Interviewer: What is the target, and where does the binder sit?

Designer: It is the bacterial cobalamin biosynthesis protein CbiX, possibly just one domain of it. The site combines helices and loops, with both hydrophobic and charged side chains. Everything said here about binding, structures and outcomes alike, is computed rather than measured.

Interviewer: The target sequence is: MNALIVVAHGSRNKKSAQQVAALCQKISEKAQNKFDLVVHAFLQFASPLLGETIDDLVQRGARRVIVFPLFIAAGSHLLEDIPEAVETAGKTYPGVTFSITRHLGGIEALEDIIVHEVMTDVNFRE

The starting design, an 88-residue minibinder, is: GFESLSPSAKKELAREILERAKIFSPEYDAIAETSTSDTTRTLATIFAIEADAVISIAEDLLNIDDDDIDDDSTGQLELAWVILQASQ

Computed backbone of the complex, before any changes:
């Protein structure tokens, strides 16, 4: 079983958590032939937390877990907290493959999308 | 860079960050609800999610006693600042 975790920072705003869940559902629909499960998790302020989510997926039979950081900007927490949680999970569950993708802000396609929006706008030259 | 700031300077920055994020979050929500572009709606939703995280980070820093501000809370302030700059 292949699982994807979409990780956001979290906030105390319940609408924000609903927005993350809705985005995660859209990803699940688009990727249903690639992943058996697509879920979300938070680092802070909201449930479920990343560690709890990993434990739940493994107990449900996940053999490969991919973590996608839903962050535009990379900070020290992104560079430390997510890798540390995934490293701990790898030691706890040695029969499960864990990986972390590029965060959202590090995806070159995002720049292409921005350029495309500018080219649709009359301001783009060259 | 943020480690050299006094606790009161860190709190002034957190107040500025909080004030700006409270303006940006509903603006991005409005774009996400009214835009005809799926790409624009998705990006605006992600920016709103990030702005809401910034609000919670800044609020927590403002509630910490000046003597209790440490490297972890300073790192969260820096993260909030970077997120806010990226959303401009």
């Amino acid at each position: 079983m292949n699982a994807l975790i979409v990780v956001a920072h979290g906030s105390r705003n319940k609408k924000s958590a609903q927005q993350v869940a809705a985005l995660c559902q859209k990803i699940s629909e688009k990727a249903q032939n690639k992943f058996d499960l697509v879920v979300h998790a938070f680092l802070q302020f909201a449930s479920p937390l990343l560690g709890e989510t990993i434990d739940d997926l493994v107990q449900r039979g996940a053999r490969r877990v991919i973590v996608f950081p839903l962050f535009i900007a990379a900070g020290s927490h992104l560079l430390e907290d997510i890798p540390e949680a995934v490293e701990t999970a790898g030691k706890t569950y040695p029969g499960v493959t864990f990986s972390i993708t590029r965060h959202l802000g590090g995806i070159e396609a995002l720049e292409d999308i921005i350029v495309h929006e500018v080219m649709t706008d009359v301001n783009f030259r060259e | 860079g943020f480690e050299s700031l006094s606790p009161s300077a860190k709190k002034e920055l957190a107040r500025e960050i909080l004030e700006r994020a409270k303006i940006f979050s509903p603006e991005y929500d409005a774009i996400a609800e009214t835009s005809t572009s799926d790409t624009t709606r998705t990006l605006a939703t992600i920016f709103a999610i990030e702005a809401d995280a910034v609000i919670s980070i800044a609020e927590d820093l403002l509630n910490i006693d000046d003597d209790d501000i440490d490297d972890d809370s300073t790192g969260q302030l820096e993260l909030a600042w970077v997120i806010l700059q990226a959303s401009q």

How do they meet?

Designer: Mostly through the binder's second helix, which runs from target Leu23 and Ile72 to target Arg12 and Phe45. Each mutant is compared with the running best, initially this design.

Interviewer: What does p.Glu50Asp do?

Designer: The prediction is essentially unchanged, so the starting design stays. In the second helix, Glu50 lies against target Ile72 and hydrogen-bonds to its backbone. The shorter Asp only grazes target Leu70 and Ile72, which suggests that bond is dispensable.

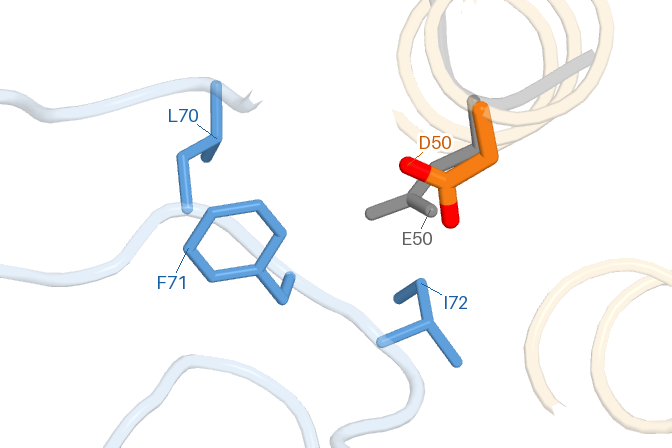
Binder edit p.Glu50Asp near target Leu70, Phe71 and Ile72, with the old side chain gray, the new one orange and target residues blue. The close-ups each come from a single predicted structure, whose polar contacts are dashed; the text counts only contacts that most of the models share.

Interviewer: And p.Asp29His + p.Asp52Val + p.Ile57Met?

Designer: That mutant is a far poorer predicted binder, with no reliable placement on the target. Beforehand, Asp29 in the first helix forms a salt bridge with target Lys15 and a hydrogen bond with Gln19. Asp52 hydrogen-bonds to target Asn13, and Ile57 rests against target His9 and Phe45. Removing both carboxylates may be costly, but the edits cannot be judged separately.

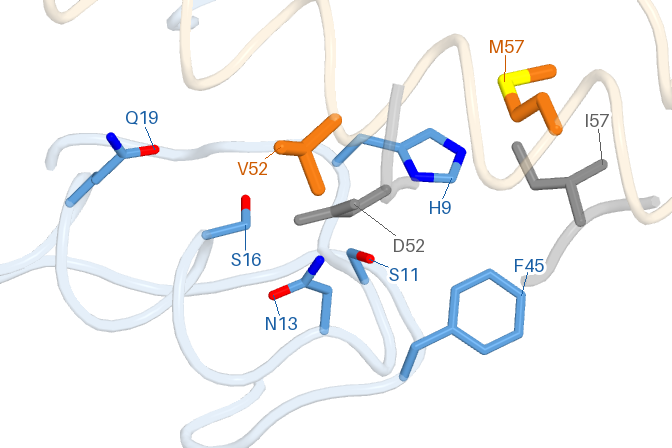
Binder edits p.Asp52Val and p.Ile57Met with target His9, Asn13, Ser16 and Phe45.

Interviewer: How about p.Thr40Ser + p.Ala53Pro + p.Asp60Gln?

Designer: It brings a large predicted loss and leaves the binding mode uncertain. In the running best, Thr40 skims target Glu117, Ala53 sits against target His9, and Asp60 pairs with target Arg12. Proline lacks the backbone NH a helix needs and Gln lacks Asp's charge, so either could be responsible.

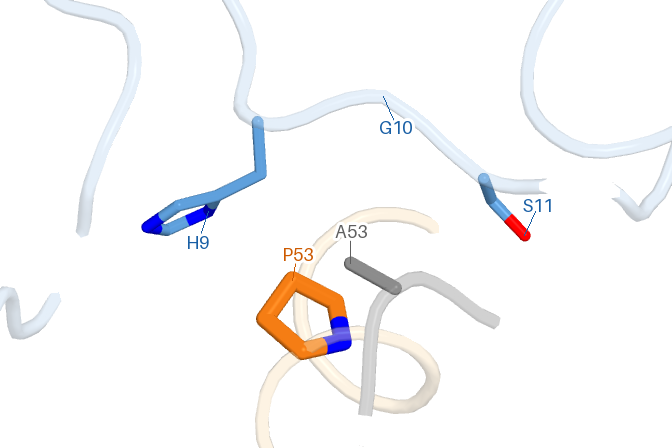
Binder edit p.Ala53Pro beside target His9, Gly10 and Ser11.

Interviewer: What happens with p.Phe47Tyr?

Designer: It comes out ahead in the prediction and becomes the running best. Both rings lie against target Ile72 from the second helix. Tyr keeps that hydrophobic contact and adds a hydroxyl, which might suit a partly exposed position, but no new contact accounts for the gain.

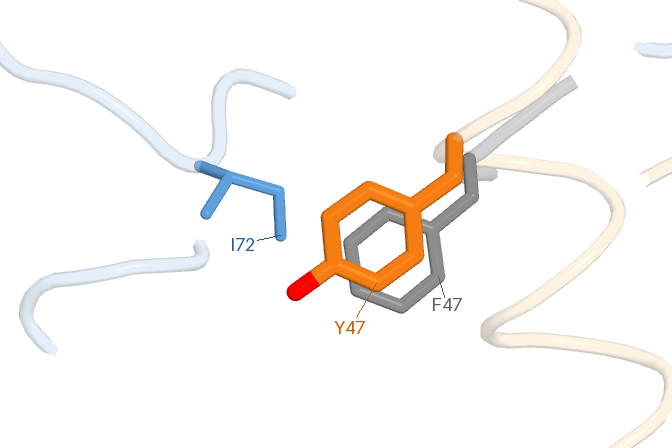
Binder edit p.Phe47Tyr next to target Ile72.

Interviewer: Take p.Ser37Met + p.Glu50Leu + p.Asp60Asn.

Designer: It falls far behind in the prediction, with no dependable bound arrangement. The original residues all make polar contacts: loop residue Ser37 with target Glu117, Glu50 with the target Ile72 backbone, and Asp60 with target Arg12. Met and Leu side chains cannot hydrogen-bond in the same way, and Asn is neutral. Which matters most is unresolved.

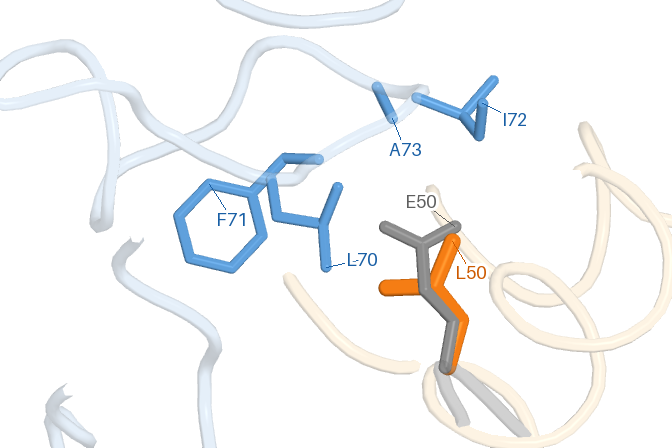
Binder edit p.Glu50Leu, laid onto the earlier design's pose, with target Leu70, Phe71, Ile72 and Ala73.

Interviewer: What about p.Thr36Asp + p.Glu50Asp + p.Val54Ala?

Designer: This is a better predicted binder, and all three edits carry forward. Neither loop position 36 nor helix position 54 has a lasting target contact, before or after. Asp50 gives up the bond to target Ile72, while target His9 trades binder Ile57 for Ile83 in the third helix. A small repacking may help, but p.Glu50Asp alone was neutral earlier, and no single edit can take the credit.

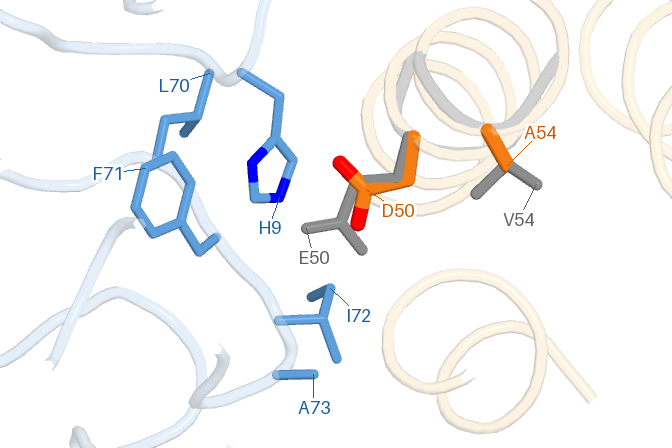
Binder edits p.Glu50Asp and p.Val54Ala with target His9, Leu70, Phe71, Ile72 and Ala73.

Interviewer: And p.Asp36Gly + p.Asp50Glu + p.Ile64Glu?

Designer: It is predicted to destabilize the complex, so it is dropped. Glu50 reaches target Phe71 and hydrogen-bonds to the backbone of target Ile72 and Ala73, while loop positions 36 and 64 still have no steady partner. Binder Ile57 and Gln76 pick up target His9, but Ile83 loses it and Leu79 leaves target His77. Extra hydrogen bonds evidently do not guarantee a better prediction.

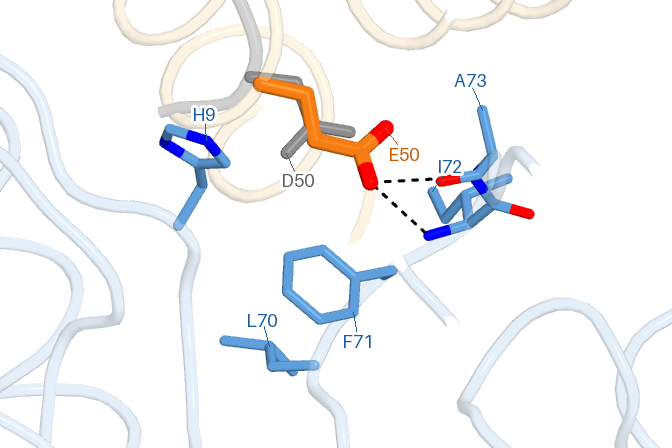
Binder edit p.Asp50Glu near target His9, Phe71, Ile72 and Ala73.

Interviewer: Does p.Phe24Tyr change anything?

Designer: It comes out about level in the prediction and is not kept. Neither ring at this first-helix position makes steady contact with the target, so the hydroxyl presumably has little to offer the interface.

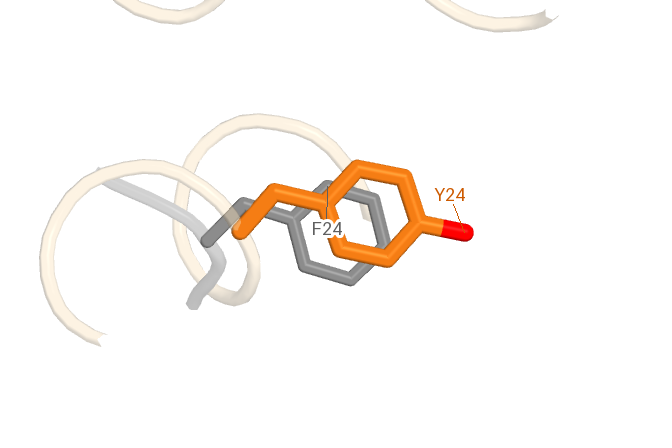
Binder edit p.Phe24Tyr, with no target residue close enough to draw.

Interviewer: What comes of p.Ile46Phe + p.Val82Glu + p.Gln88Ala?

Designer: A large predicted loss. Ile46 fits against target Leu70, Ile72 and Leu104, and Phe reaches Leu23 as well. Glu82 puts a charge beside target Ala73 and Gly75, where Val made light contact, and position 88 has no steady partner either way. Some contacts appear elsewhere, but binder Thr39 loses target Ile113 and binder Ile83 loses target His9. The ring may crowd the hydrophobic patch, or the charge may be poorly accommodated.

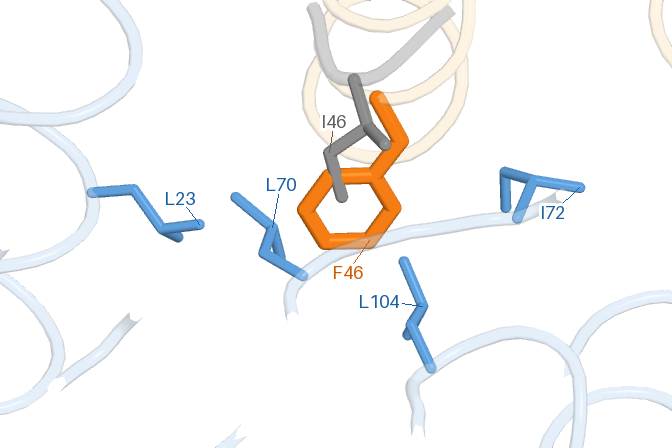
Binder edit p.Ile46Phe among target Leu23, Leu70, Ile72 and Leu104.

Interviewer: How does p.Asp29Lys fare?

Designer: It is a poorer predicted binder. Asp29's salt bridge to target Lys15 and hydrogen bond to target Gln19 disappear, and Lys merely brushes target Asn13. Binder Asp52 also shifts its hydrogen bond from target Asn13 to Ser16. The likely reason is that a positive charge now replaces the negative one that complemented target Lys15.

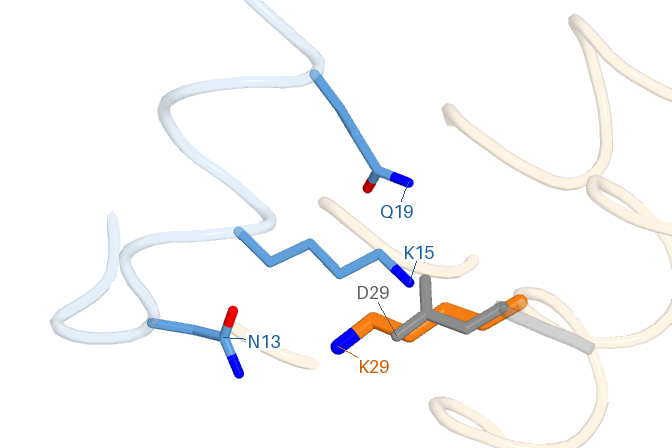
Binder edit p.Asp29Lys with target Asn13, Lys15 and Gln19.

Interviewer: And p.Ser56Glu?

Designer: It is predicted to destabilize the complex severely, and the model cannot settle on a placement. Ser56, in the second helix, nestles against target Ser11 and Phe45, with hydrogen bonds to target Arg12 that involve both partners' backbones. Such a close approach probably leaves no room for Glu, however attractive the nearby arginine looks.

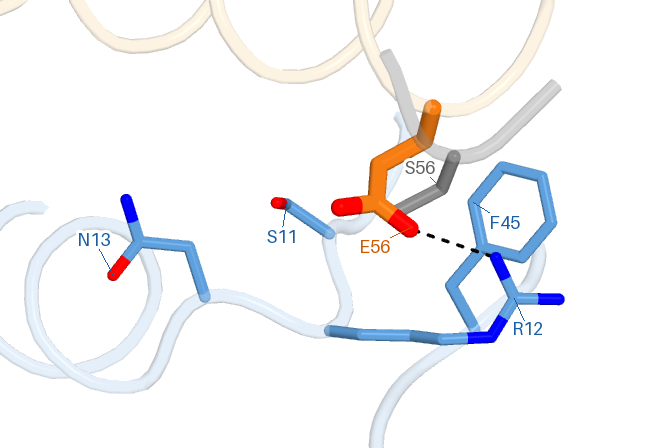
Binder edit p.Ser56Glu with target Ser11, Arg12, Asn13 and Phe45.

Interviewer: Consider p.Ala48Tyr + p.Asp52Tyr + p.Ile57Val.

Designer: That mutant comes out far behind, without a trustworthy predicted complex. In the running best, Ala48 has no steady target contact, Asp52 fits against target Asn13 and Ser16, and Ile57 meets target Phe45. Bulky rings could obstruct the helix's approach, and Val offers less reach, though neither effect is isolated.

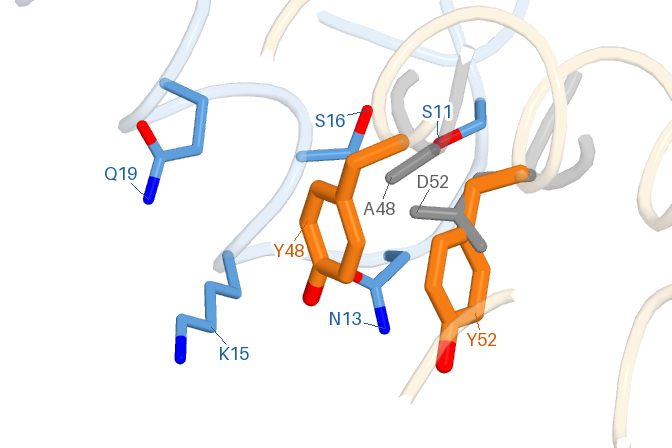
Binder edits p.Asp52Tyr and p.Ala48Tyr near target Asn13, Lys15, Ser16 and Gln19.

Interviewer: What does p.Val82Leu do?

Designer: It makes no appreciable predicted difference, so Val stays. From the third helix, Val82 lightly touches target Ala73, Ala74 and Gly75, and Leu similarly skims Ala73 and Gly75. This edge of the interface seems to accept either.

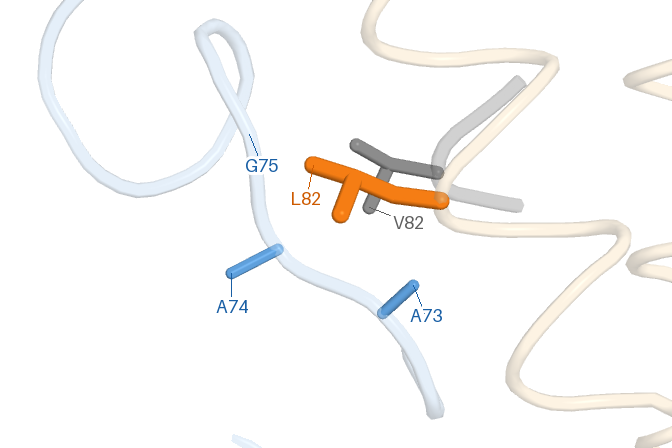
Binder edit p.Val82Leu beside target Ala73, Ala74 and Gly75.

Interviewer: And p.Thr34Ser?

Designer: The prediction holds about even, and the running best stands. The edit removes a methyl group in the first helix, where neither residue consistently meets the target.

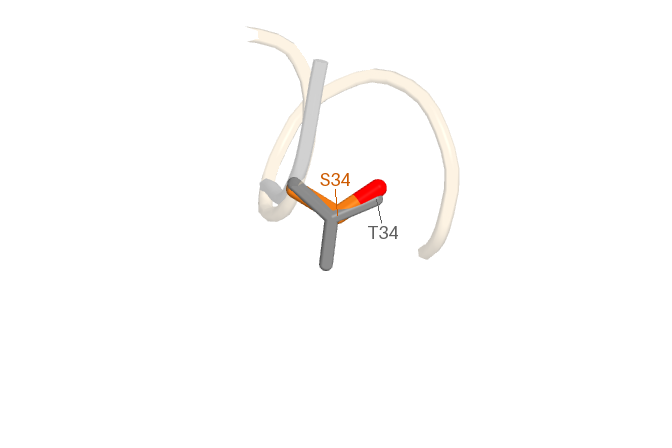
Binder edit p.Thr34Ser, with no target residue near enough to show.

Interviewer: How about p.Leu43Phe?

Designer: It is neither a predicted gain nor a loss, and is not adopted. Leu43, in the second helix, only grazes target Leu110, whereas Phe settles against target Leu110 and Ile114. The ring suits those hydrophobic neighbors, but the added contact brings no evident benefit.

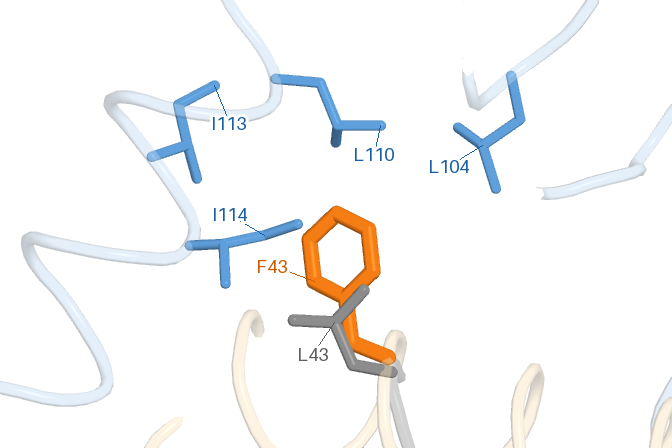
Binder edit p.Leu43Phe with target Leu104, Leu110, Ile113 and Ile114.

Interviewer: What of p.Ile57Val + p.Glu59Gln + p.Asp60Ser?

Designer: It is a much poorer predicted binder. The salt bridges from Glu59 and Asp60 to target Arg12 become hydrogen bonds from neutral side chains. Ser60 loses target Phe45, Val57 hardly reaches it, and the third helix's contacts shift. Weaker charge pairing and thinner packing around that ring probably contribute, in unknown proportions.

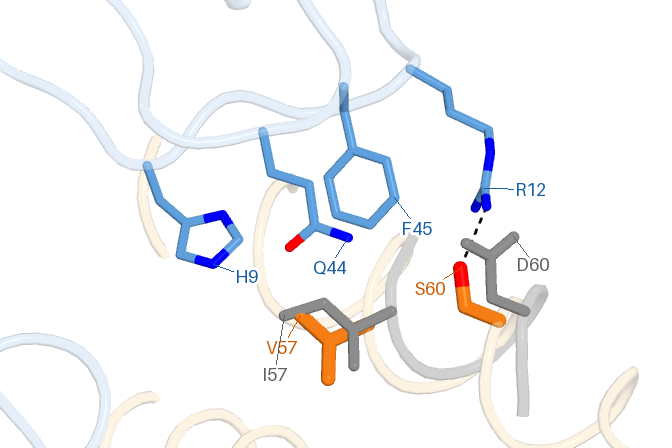
Binder edits p.Asp60Ser and p.Ile57Val with target His9, Arg12, Gln44 and Phe45.

Interviewer: And p.Ser56Asn?

Designer: That gives a predicted loss. Asn keeps Ser's contacts with target Ser11 and Phe45 and its hydrogen bonds to target Arg12, and also presses against that arginine. Nearby, binder Asp52 and Ile49 rearrange around target Ser16. Together with the Glu mutant, this suggests a tight space, where Asn fits awkwardly and a longer, charged side chain does worse.

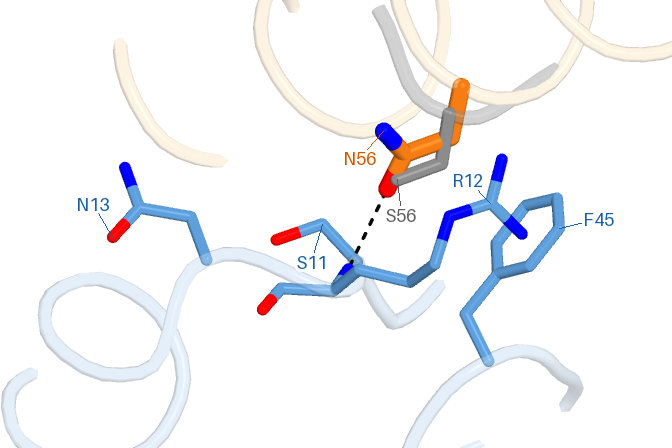
Binder edit p.Ser56Asn with target Ser11, Arg12, Asn13 and Phe45.

Interviewer: What happens with p.Ile83Gln?

Designer: It comes out behind in the prediction. Ile83 rests against target His9, while Gln instead meets target Ala73 and hydrogen-bonds to its backbone. Binder Ile57 regains target His9, but binder Leu79 loses target His77 and binder Ala86 loses target Ala73. The new bond apparently does not repay the lost nonpolar packing along the third helix.

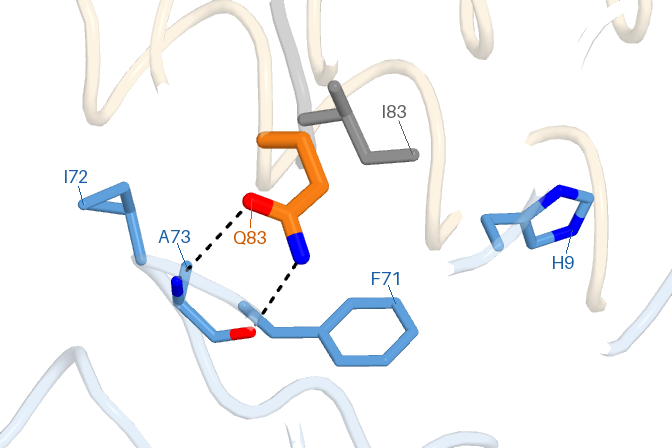
Binder edit p.Ile83Gln with target His9, Phe71, Ile72 and Ala73.

Interviewer: And p.Ala21Ser + p.Asp38Glu + p.Val82Leu?

Designer: This mutant is predicted to stabilize the complex and becomes the running best. Positions 21 and 38, in the first and second helices, have no steady target contact before or after. Leu82 skims target Ala73 and Gly75 much as Val did, and binder Asp50 gains contact with target Phe71. Since p.Val82Leu alone was neutral, the other edits or the combination probably matter, but the contacts explain little.

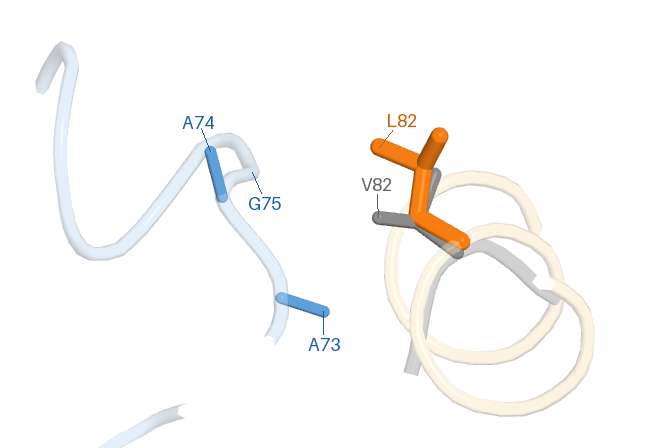
Binder edit p.Val82Leu near target Ala73, Ala74 and Gly75.

Interviewer: Which design is best overall?

Designer: That one, with the sequence: GFESLSPSAKKELAREILERSKIFSPEYDAIAETSDSETTRTLATIYAIDADAAISIAEDLLNIDDDDIDDDSTGQLELAWLILQASQ

It carries p.Ala21Ser + p.Thr36Asp + p.Asp38Glu + p.Phe47Tyr + p.Glu50Asp + p.Val54Ala + p.Val82Leu. It is a far better predicted binder than the start, with a confidently modelled interface. In this model, Asp50 hydrogen-bonds to the target Ile72 backbone, and Ile83 lies against target Ala73.

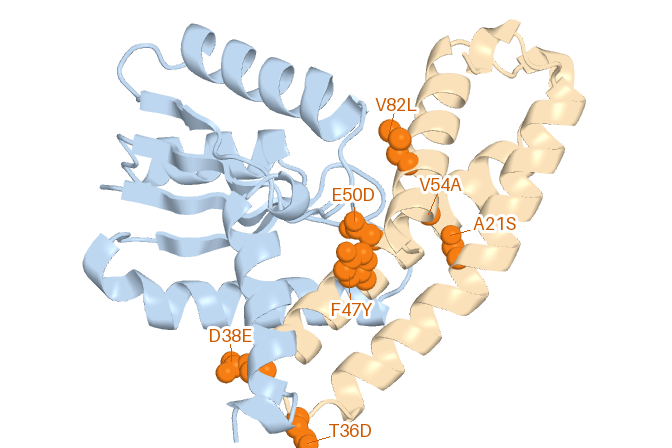
The whole final complex, with the target pale blue, the binder pale orange and side chains that differ from the start as orange spheres.

Interviewer: So what does this target want from a binder?

Designer: The predictions favor a helix that is hydrophobic along one stretch and acidic further on. Binder Ile46 and Ile49 cover the patch around target Val20, Leu23, Leu70, Ile72 and Leu104, and at position 47, Tyr is preferred to Phe against target Ile72. Small residues sit where the helix comes close, Ala53 at target His9 and Ser56 at the target loop holding Arg12. Binder Ile57 against target Phe45 and a nonpolar residue at 83 round out the packing.

For polar contacts, they favor binder Asp29 opposite target Lys15, Asp52 at target Asn13, and Glu59 and Asp60 around target Arg12. The evidence is most direct for positions 29, 47, 56 and 83, each changed alone, while that for 46, 52, 53, 57, 59 and 60 comes from combined edits, and 49 is never varied.

They disfavor a positive charge at 29, larger side chains at 56, polar Gln at 83 and, less certainly, proline in the contact helix or neutralizing the acids facing target Arg12. The predicted gains come from modest edits that leave those anchors in place.